# Changing a nanobody against a cofactor biosynthesis protein

The target was a dinitrogenase iron-molybdenum cofactor biosynthesis domain-containing protein from Syntrophomonadaceae.

Target sequence: MLIAIPKEGDMVCAHFGHCEEFTLYDTNAKTLKSVANPGHQPGFLPGFLKELGVELVIAGGMGGRAQDLFATQGIQLIVGISGSIDDVIVRFKKDELVSSGEVCSEHAHAGDCHS

Starting nanobody, numbered sequentially rather than by an antibody scheme: QLQLVESGGGLVQPGGSLRLSCEASGFSVRDNFMYWYRQAPGKQRELVAFITRAGTPQYADSVKGRFTISRDNAKNTVYLQMNSLRPEDTAIYYCVTLRDGEYRIDPYWGKGTPVTVSS

Here is the predicted structure of the unmutated complex.
Amino acid sequence: MLIAIPKEGDMVCAHFGHCEEFTLYDTNAKTLKSVANPGHQPGFLPGFLKELGVELVIAGGMGGRAQDLFATQGIQLIVGISGSIDDVIVRFKKDELVSSGEVCSEHAHAGDCHS
Amino acid sequence: QLQLVESGGGLVQPGGSLRLSCEASGFSVRDNFMYWYRQAPGKQRELVAFITRAGTPQYADSVKGRFTISRDNAKNTVYLQMNSLRPEDTAIYYCVTLRDGEYRIDPYWGKGTPVTVSS
Repeated sequence: MLIAIPKEGDMVCAHFGHCEEFTLYDTNAKTLKSVANPGHQPGFLPGFLKELGVELVIAGGMGGRAQDLFATQGIQLIVGISGSIDDVIVRFKKDELVSSGEVCSEHAHAGDCHS
Repeated sequence: QLQLVESGGGLVQPGGSLRLSCEASGFSVRDNFMYWYRQAPGKQRELVAFITRAGTPQYADSVKGRFTISRDNAKNTVYLQMNSLRPEDTAIYYCVTLRDGEYRIDPYWGKGTPVTVSS
């Protein structure tokens, strides 16, 4: 399984579509790679990640429209996740990640959240 | 040795058309993501279009319906057909592919071809 985690530095990015990079974790090869975000338009990301072979996205903030676009591509989601990339991978391996529904600290963050 | 050579840029009037070409060597365009980016003076680079390994195109909202990305696998070349050009399309256009390394997947950039849309 290939998993994408949007990041800034070593931390899960709070804003899915505006992250600098993704960590790609291959659970079969047990390898990590980084790939740059190809652009600022969230509509590119589901197709881009699908073509890389991504099957699951683990993210912090993600708006409902972005979540719908991933569902259309058949990419699974775990949202509302924060912390370091390494910690998130450890929690994933232990089956300890649960989607929350929260994508931002406030409901009116349309400009800063990927709705 | 990996190489990307863009061509087809130039000066064109608003409403006009240009066809950009990107000839690749050292790898197959069929087996790789191929992108067109542009950078206008004083602005950040922006993704314009890409074509997947399966041949599926995707476009920035600003160019949808006006630009078409395509490829010719026999010529190992990617094209950007630009129609209904606007002054806002003025930029250096870059052909880009991804290089899959051990720890990173990084972009490899061509030298670019300038496009000017002006009356």

All structures and binding outcomes here were computed predictions, not measurements.

## L98R

The first candidate put arginine in place of L98, a residue in the binder's CDR3 loop that grazed target F48. The predicted outcome was a loss of affinity. No reliable pose emerged, though a charge would plausibly sit poorly beside an aromatic, oily surface. The working design kept L98.

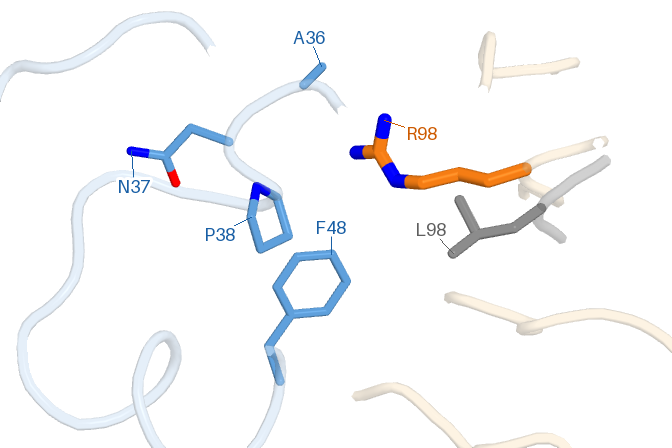
L98R near target A36, N37, P38 and F48, with the old side chain gray, the new one orange and target residues blue. Here and below, any dashes link polar atoms that lie close in one sampled model; only those that persist from model to model count as bonds in the text.

## R104P

Proline replaced CDR3's R104, which formed a salt bridge with target E21 and rested against target S34. The computed verdict was greatly reduced binding, so arginine stayed. The variant could not be placed with confidence. Proline cannot form the bridge and may also have distorted the backbone.

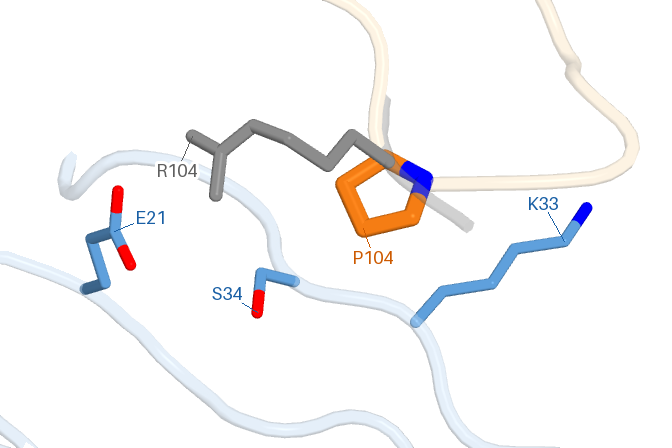
R104P laid onto the earlier design's pose, beside target E21, K33 and S34.

## R104Q

The same partner of target E21 next became glutamine. Once R104Q was introduced, the nanobody was predicted to be a weaker binder, and the change was dropped. The pose was again uncertain, but the result suggested that polarity alone could not replace the charge.

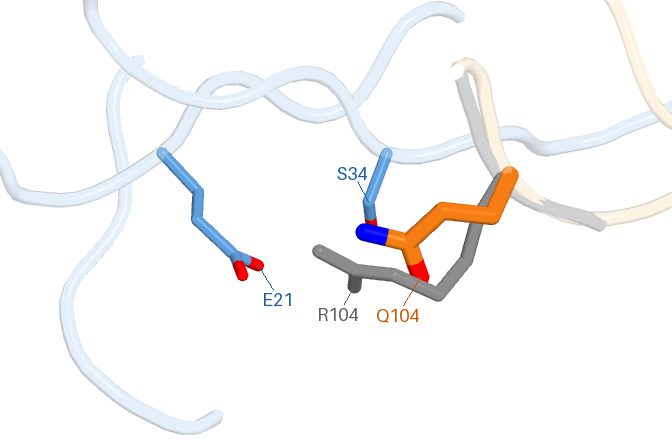
R104Q with target E21 and S34.

## T56V

In CDR2, T56 had no lasting contact with the target and was changed to valine. Modelled affinity roughly matched that of the working design, which kept threonine. Valine found no partner either, probably explaining the indifference.

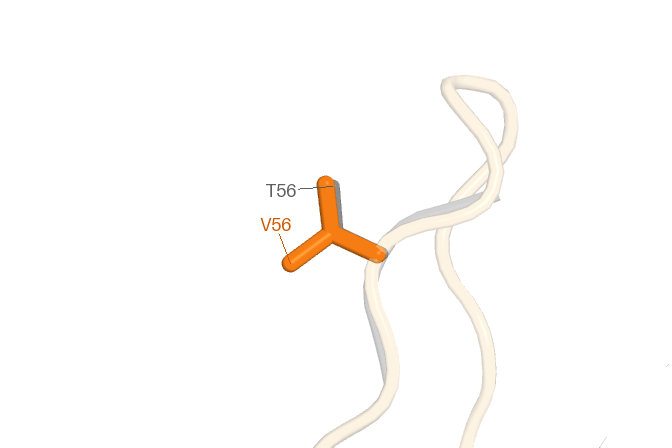
T56V, with no target residue near enough to show.

## P107F

CDR3's P107, also without a consistent target contact, became phenylalanine. The P107F form was predicted to grip the target more tightly. The new ring lay against target P38, likely adding nonpolar contact that the smaller proline could not reach. This candidate became the working design.

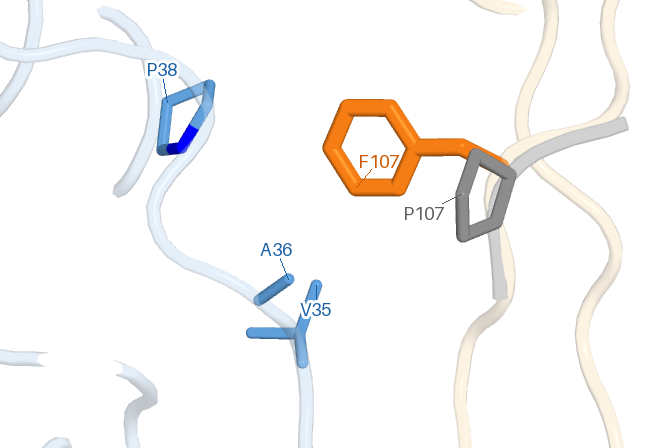
P107F beside target V35, A36 and P38.

## R104L

Leucine was tried at binder R104, which still paired with target E21 and touched S34. The predicted effect on binding was strongly detrimental, and R104 remained. There was no trustworthy pose to inspect, but a greasy side chain presumably made a poor neighbor for an acid and a serine.

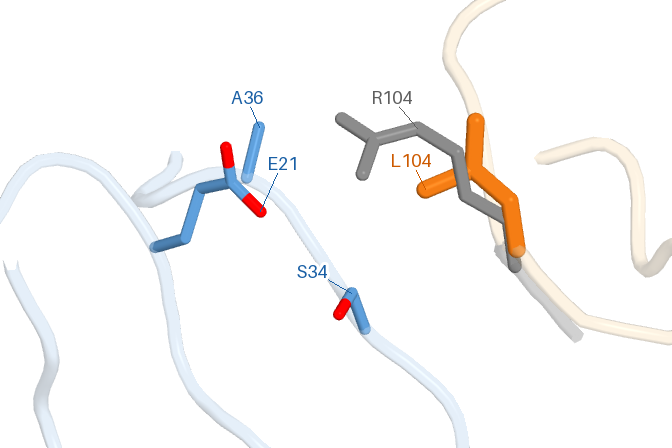
R104L near target E21, S34 and A36.

## E102P and D106S

Two CDR3 changes came together: proline for E102, which brushed target L32 and K33, and serine for D106, which had no stable contact. The predicted outcome was a gain of affinity, and both entered the working design.

Contacts at both positions stayed the same and did not explain the gain. A stiffer loop or less negative charge might have helped, but neither change could be credited alone.

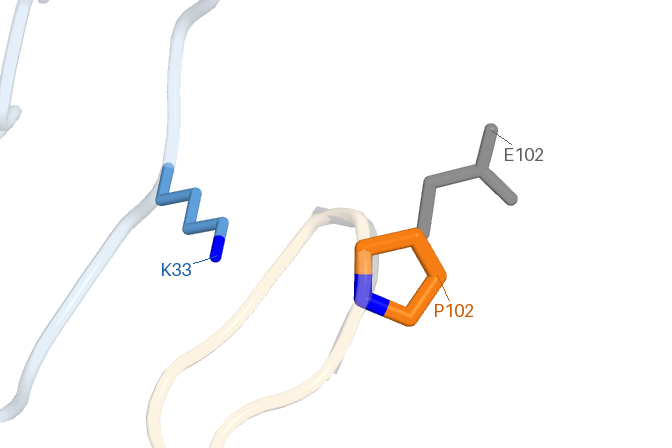
E102P beside target K33.

## Q58L

CDR2's Q58, which leaned on F44 in a helical part of the target, became leucine. The computed verdict was essentially unchanged binding, so Q58 stayed. Leucine also met F44, and binder F50 picked up contact with target F48. Either side chain seemed able to cover F44 adequately.

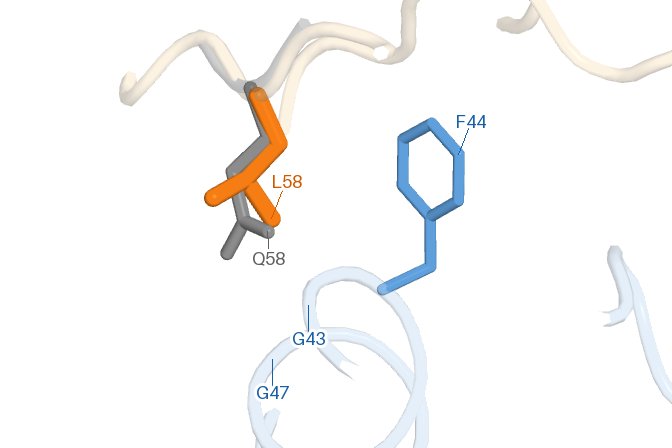
Q58L with target G43, F44 and G47.

## R104Q in the updated loop

Glutamine again replaced R104, the salt-bridge partner of target E21, now in a loop carrying P102, S106 and F107. With this change, the nanobody became a weaker binder in the prediction. Q104 only skimmed target K33 and S34, pointing to the missing bridge as the likely cost. Arginine was retained.

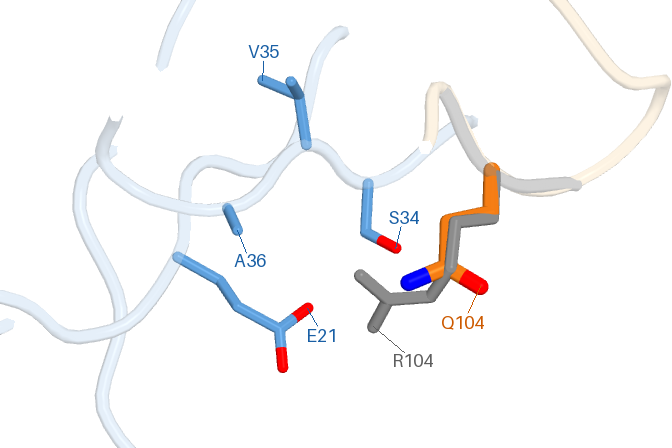
R104Q near target E21, S34, V35 and A36.

## L98K

Binder L98, in light contact with target F48 and L52, was changed to lysine. Predicted affinity fell far below that of the working design, which kept leucine. Lysine pressed against L52, while binder F107 lost its contact with target P38. As with arginine, a positive charge appeared ill suited to this hydrophobic patch.

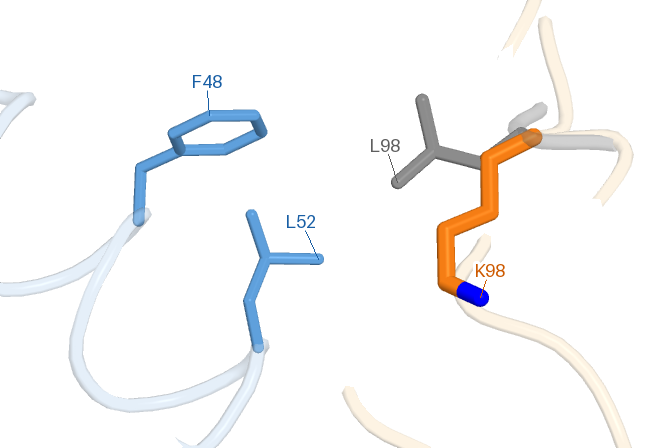
L98K beside target F48 and L52.

## P102H and R104Q

This candidate put histidine at binder P102, which grazed target L32 and K33, and glutamine at R104, which bridged to target E21. This form was expected to hold the target less tightly and was set aside. H102 kept the same faint contacts, while Q104 rested on target S34 without the bridge. Since R104Q had already scored poorly alone, it could account for the loss.

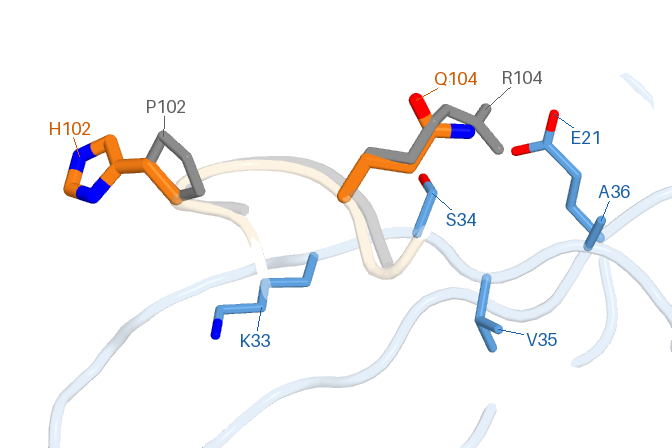
P102H and R104Q with target E21, K33, S34, V35 and A36.

## D100L

CDR3's D100, which formed a salt bridge with target K33, became leucine. The modelled effect on binding was detrimental, so aspartate stayed. Leucine made no persistent target contact, suggesting that a useful charge pair had been removed with nothing in return.

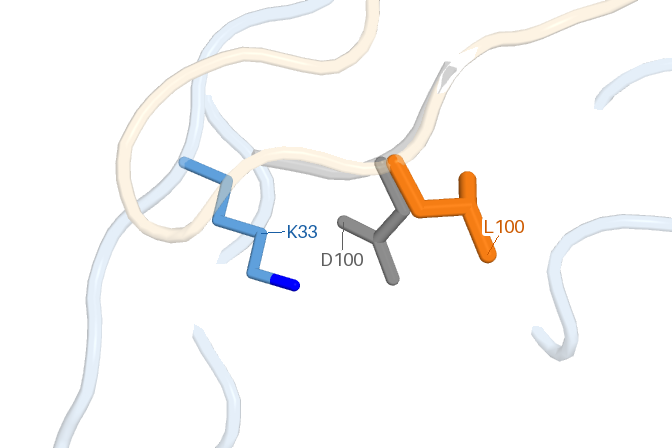
D100L near target K33.

## I105N

Asparagine replaced CDR3's I105, which shared a backbone hydrogen bond with S34 and sat against V35, both on a target strand. The predicted outcome was a large loss of affinity, and I105 was kept.

Asparagine preserved both contacts, so these alone did not explain the drop. Elsewhere, binder R53 lost its salt bridge to target E51, and binder F50 gained contact with target F48. A polar amide may have been costly to bury against valine.

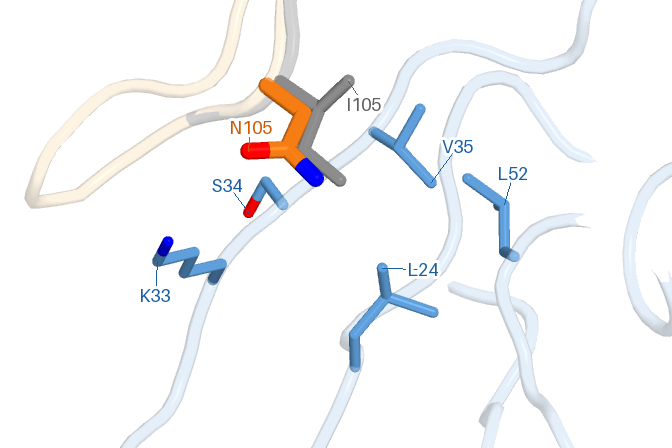
I105N among target L24, K33, S34, V35 and L52.

## F33A

In CDR1, F33 lay against the target's helical residues F48, E51 and L52, and was trimmed to alanine. The computed verdict was greatly improved binding, and F33A joined the working design.

Alanine touched only E51, but binder Q58 gained a hydrogen bond to the backbone of target G43, and binder L98 settled onto target F48. Removing the bulky ring may have let the surrounding surface seat more closely.

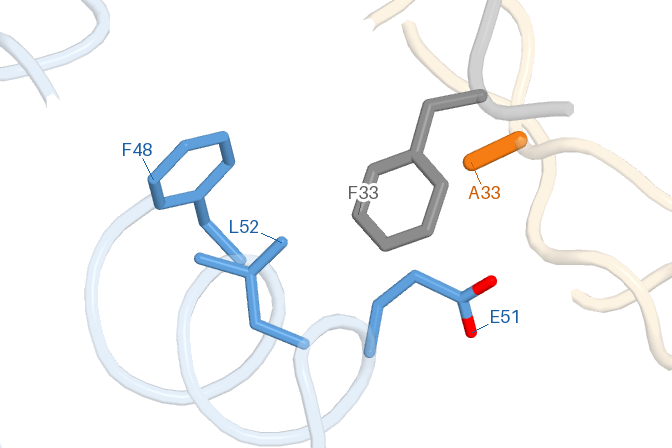
F33A with target F48, E51 and L52.

## G101Q

CDR3's G101, whose backbone hydrogen-bonded to target K33, became glutamine. Once G101Q was introduced, predicted binding was neither clearly tighter nor weaker, so glycine remained. The bond survived, presumably because it needed no particular side chain, although binder R104 lost its packing against target S34.

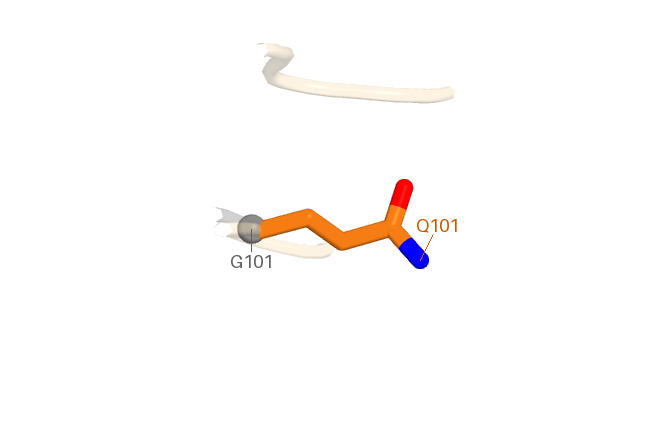
G101Q, with no target residue close enough to draw.

## P57E and P102E

Glutamate replaced both CDR2's P57, which had no regular target contact, and CDR3's P102, which brushed target L32 and K33. Computed affinity was about level with the working design, and neither change was kept. Contacts at both sites were unaltered, suggesting tolerant positions and casting doubt on any strict need for proline at 102.

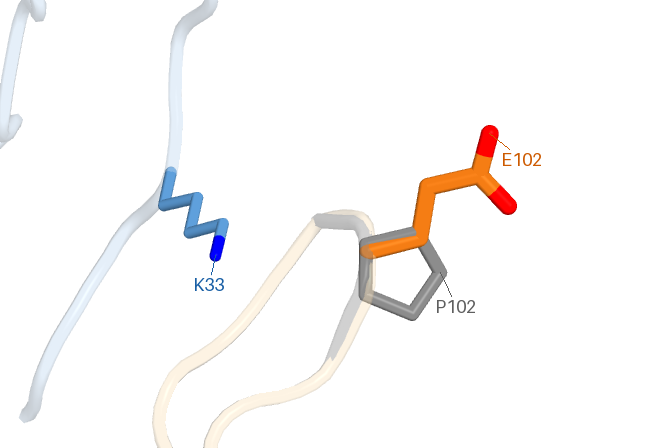
P102E beside target K33.

## The final design: F33A, E102P, D106S and P107F

The best design carried these four changes. It had a confidently modelled interface and was predicted to bind far better than the starting nanobody.

Final sequence: QLQLVESGGGLVQPGGSLRLSCEASGFSVRDNAMYWYRQAPGKQRELVAFITRAGTPQYADSVKGRFTISRDNAKNTVYLQMNSLRPEDTAIYYCVTLRDGPYRISFYWGKGTPVTVSS

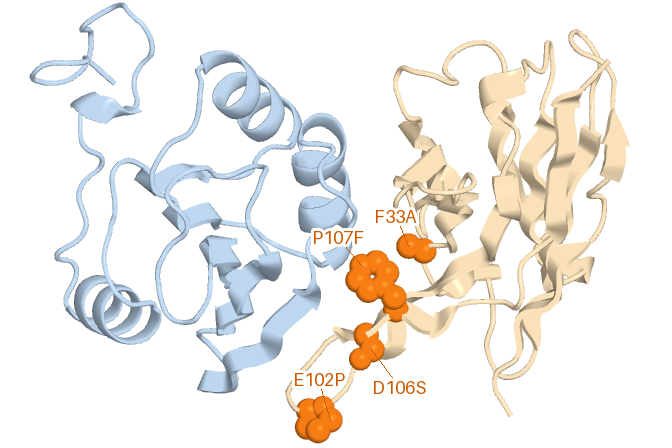
The final complex, with the target pale blue, the binder pale orange and the changed side chains as orange spheres.

## What this target wants from a binder

Along the target's strands, the predictions favored backbone pairing supported by complementary charges. Binder Y103 and I105 hydrogen-bonded to the backbone of target S34, while acidic D100 met target K33 and basic R104 met target E21. Hydrophobic side chains were preferred nearby: isoleucine at binder 105 against target V35, and phenylalanine at 107 against target A36, P38 and F48.

On the helical side, the predictions favored a small residue at binder 33 and a nonpolar one at 98. Binder Y35 and L98 covered target F48, while binder L47, F50, Q58 and A60 gathered around target F44. Binder T52 and R53 engaged target E51, although these, like most of the F44 cluster, were never varied.

The predictions argued against removing either CDR3 salt bridge, placing positive charge at binder 98, making 105 polar, or keeping a bulky ring at 33.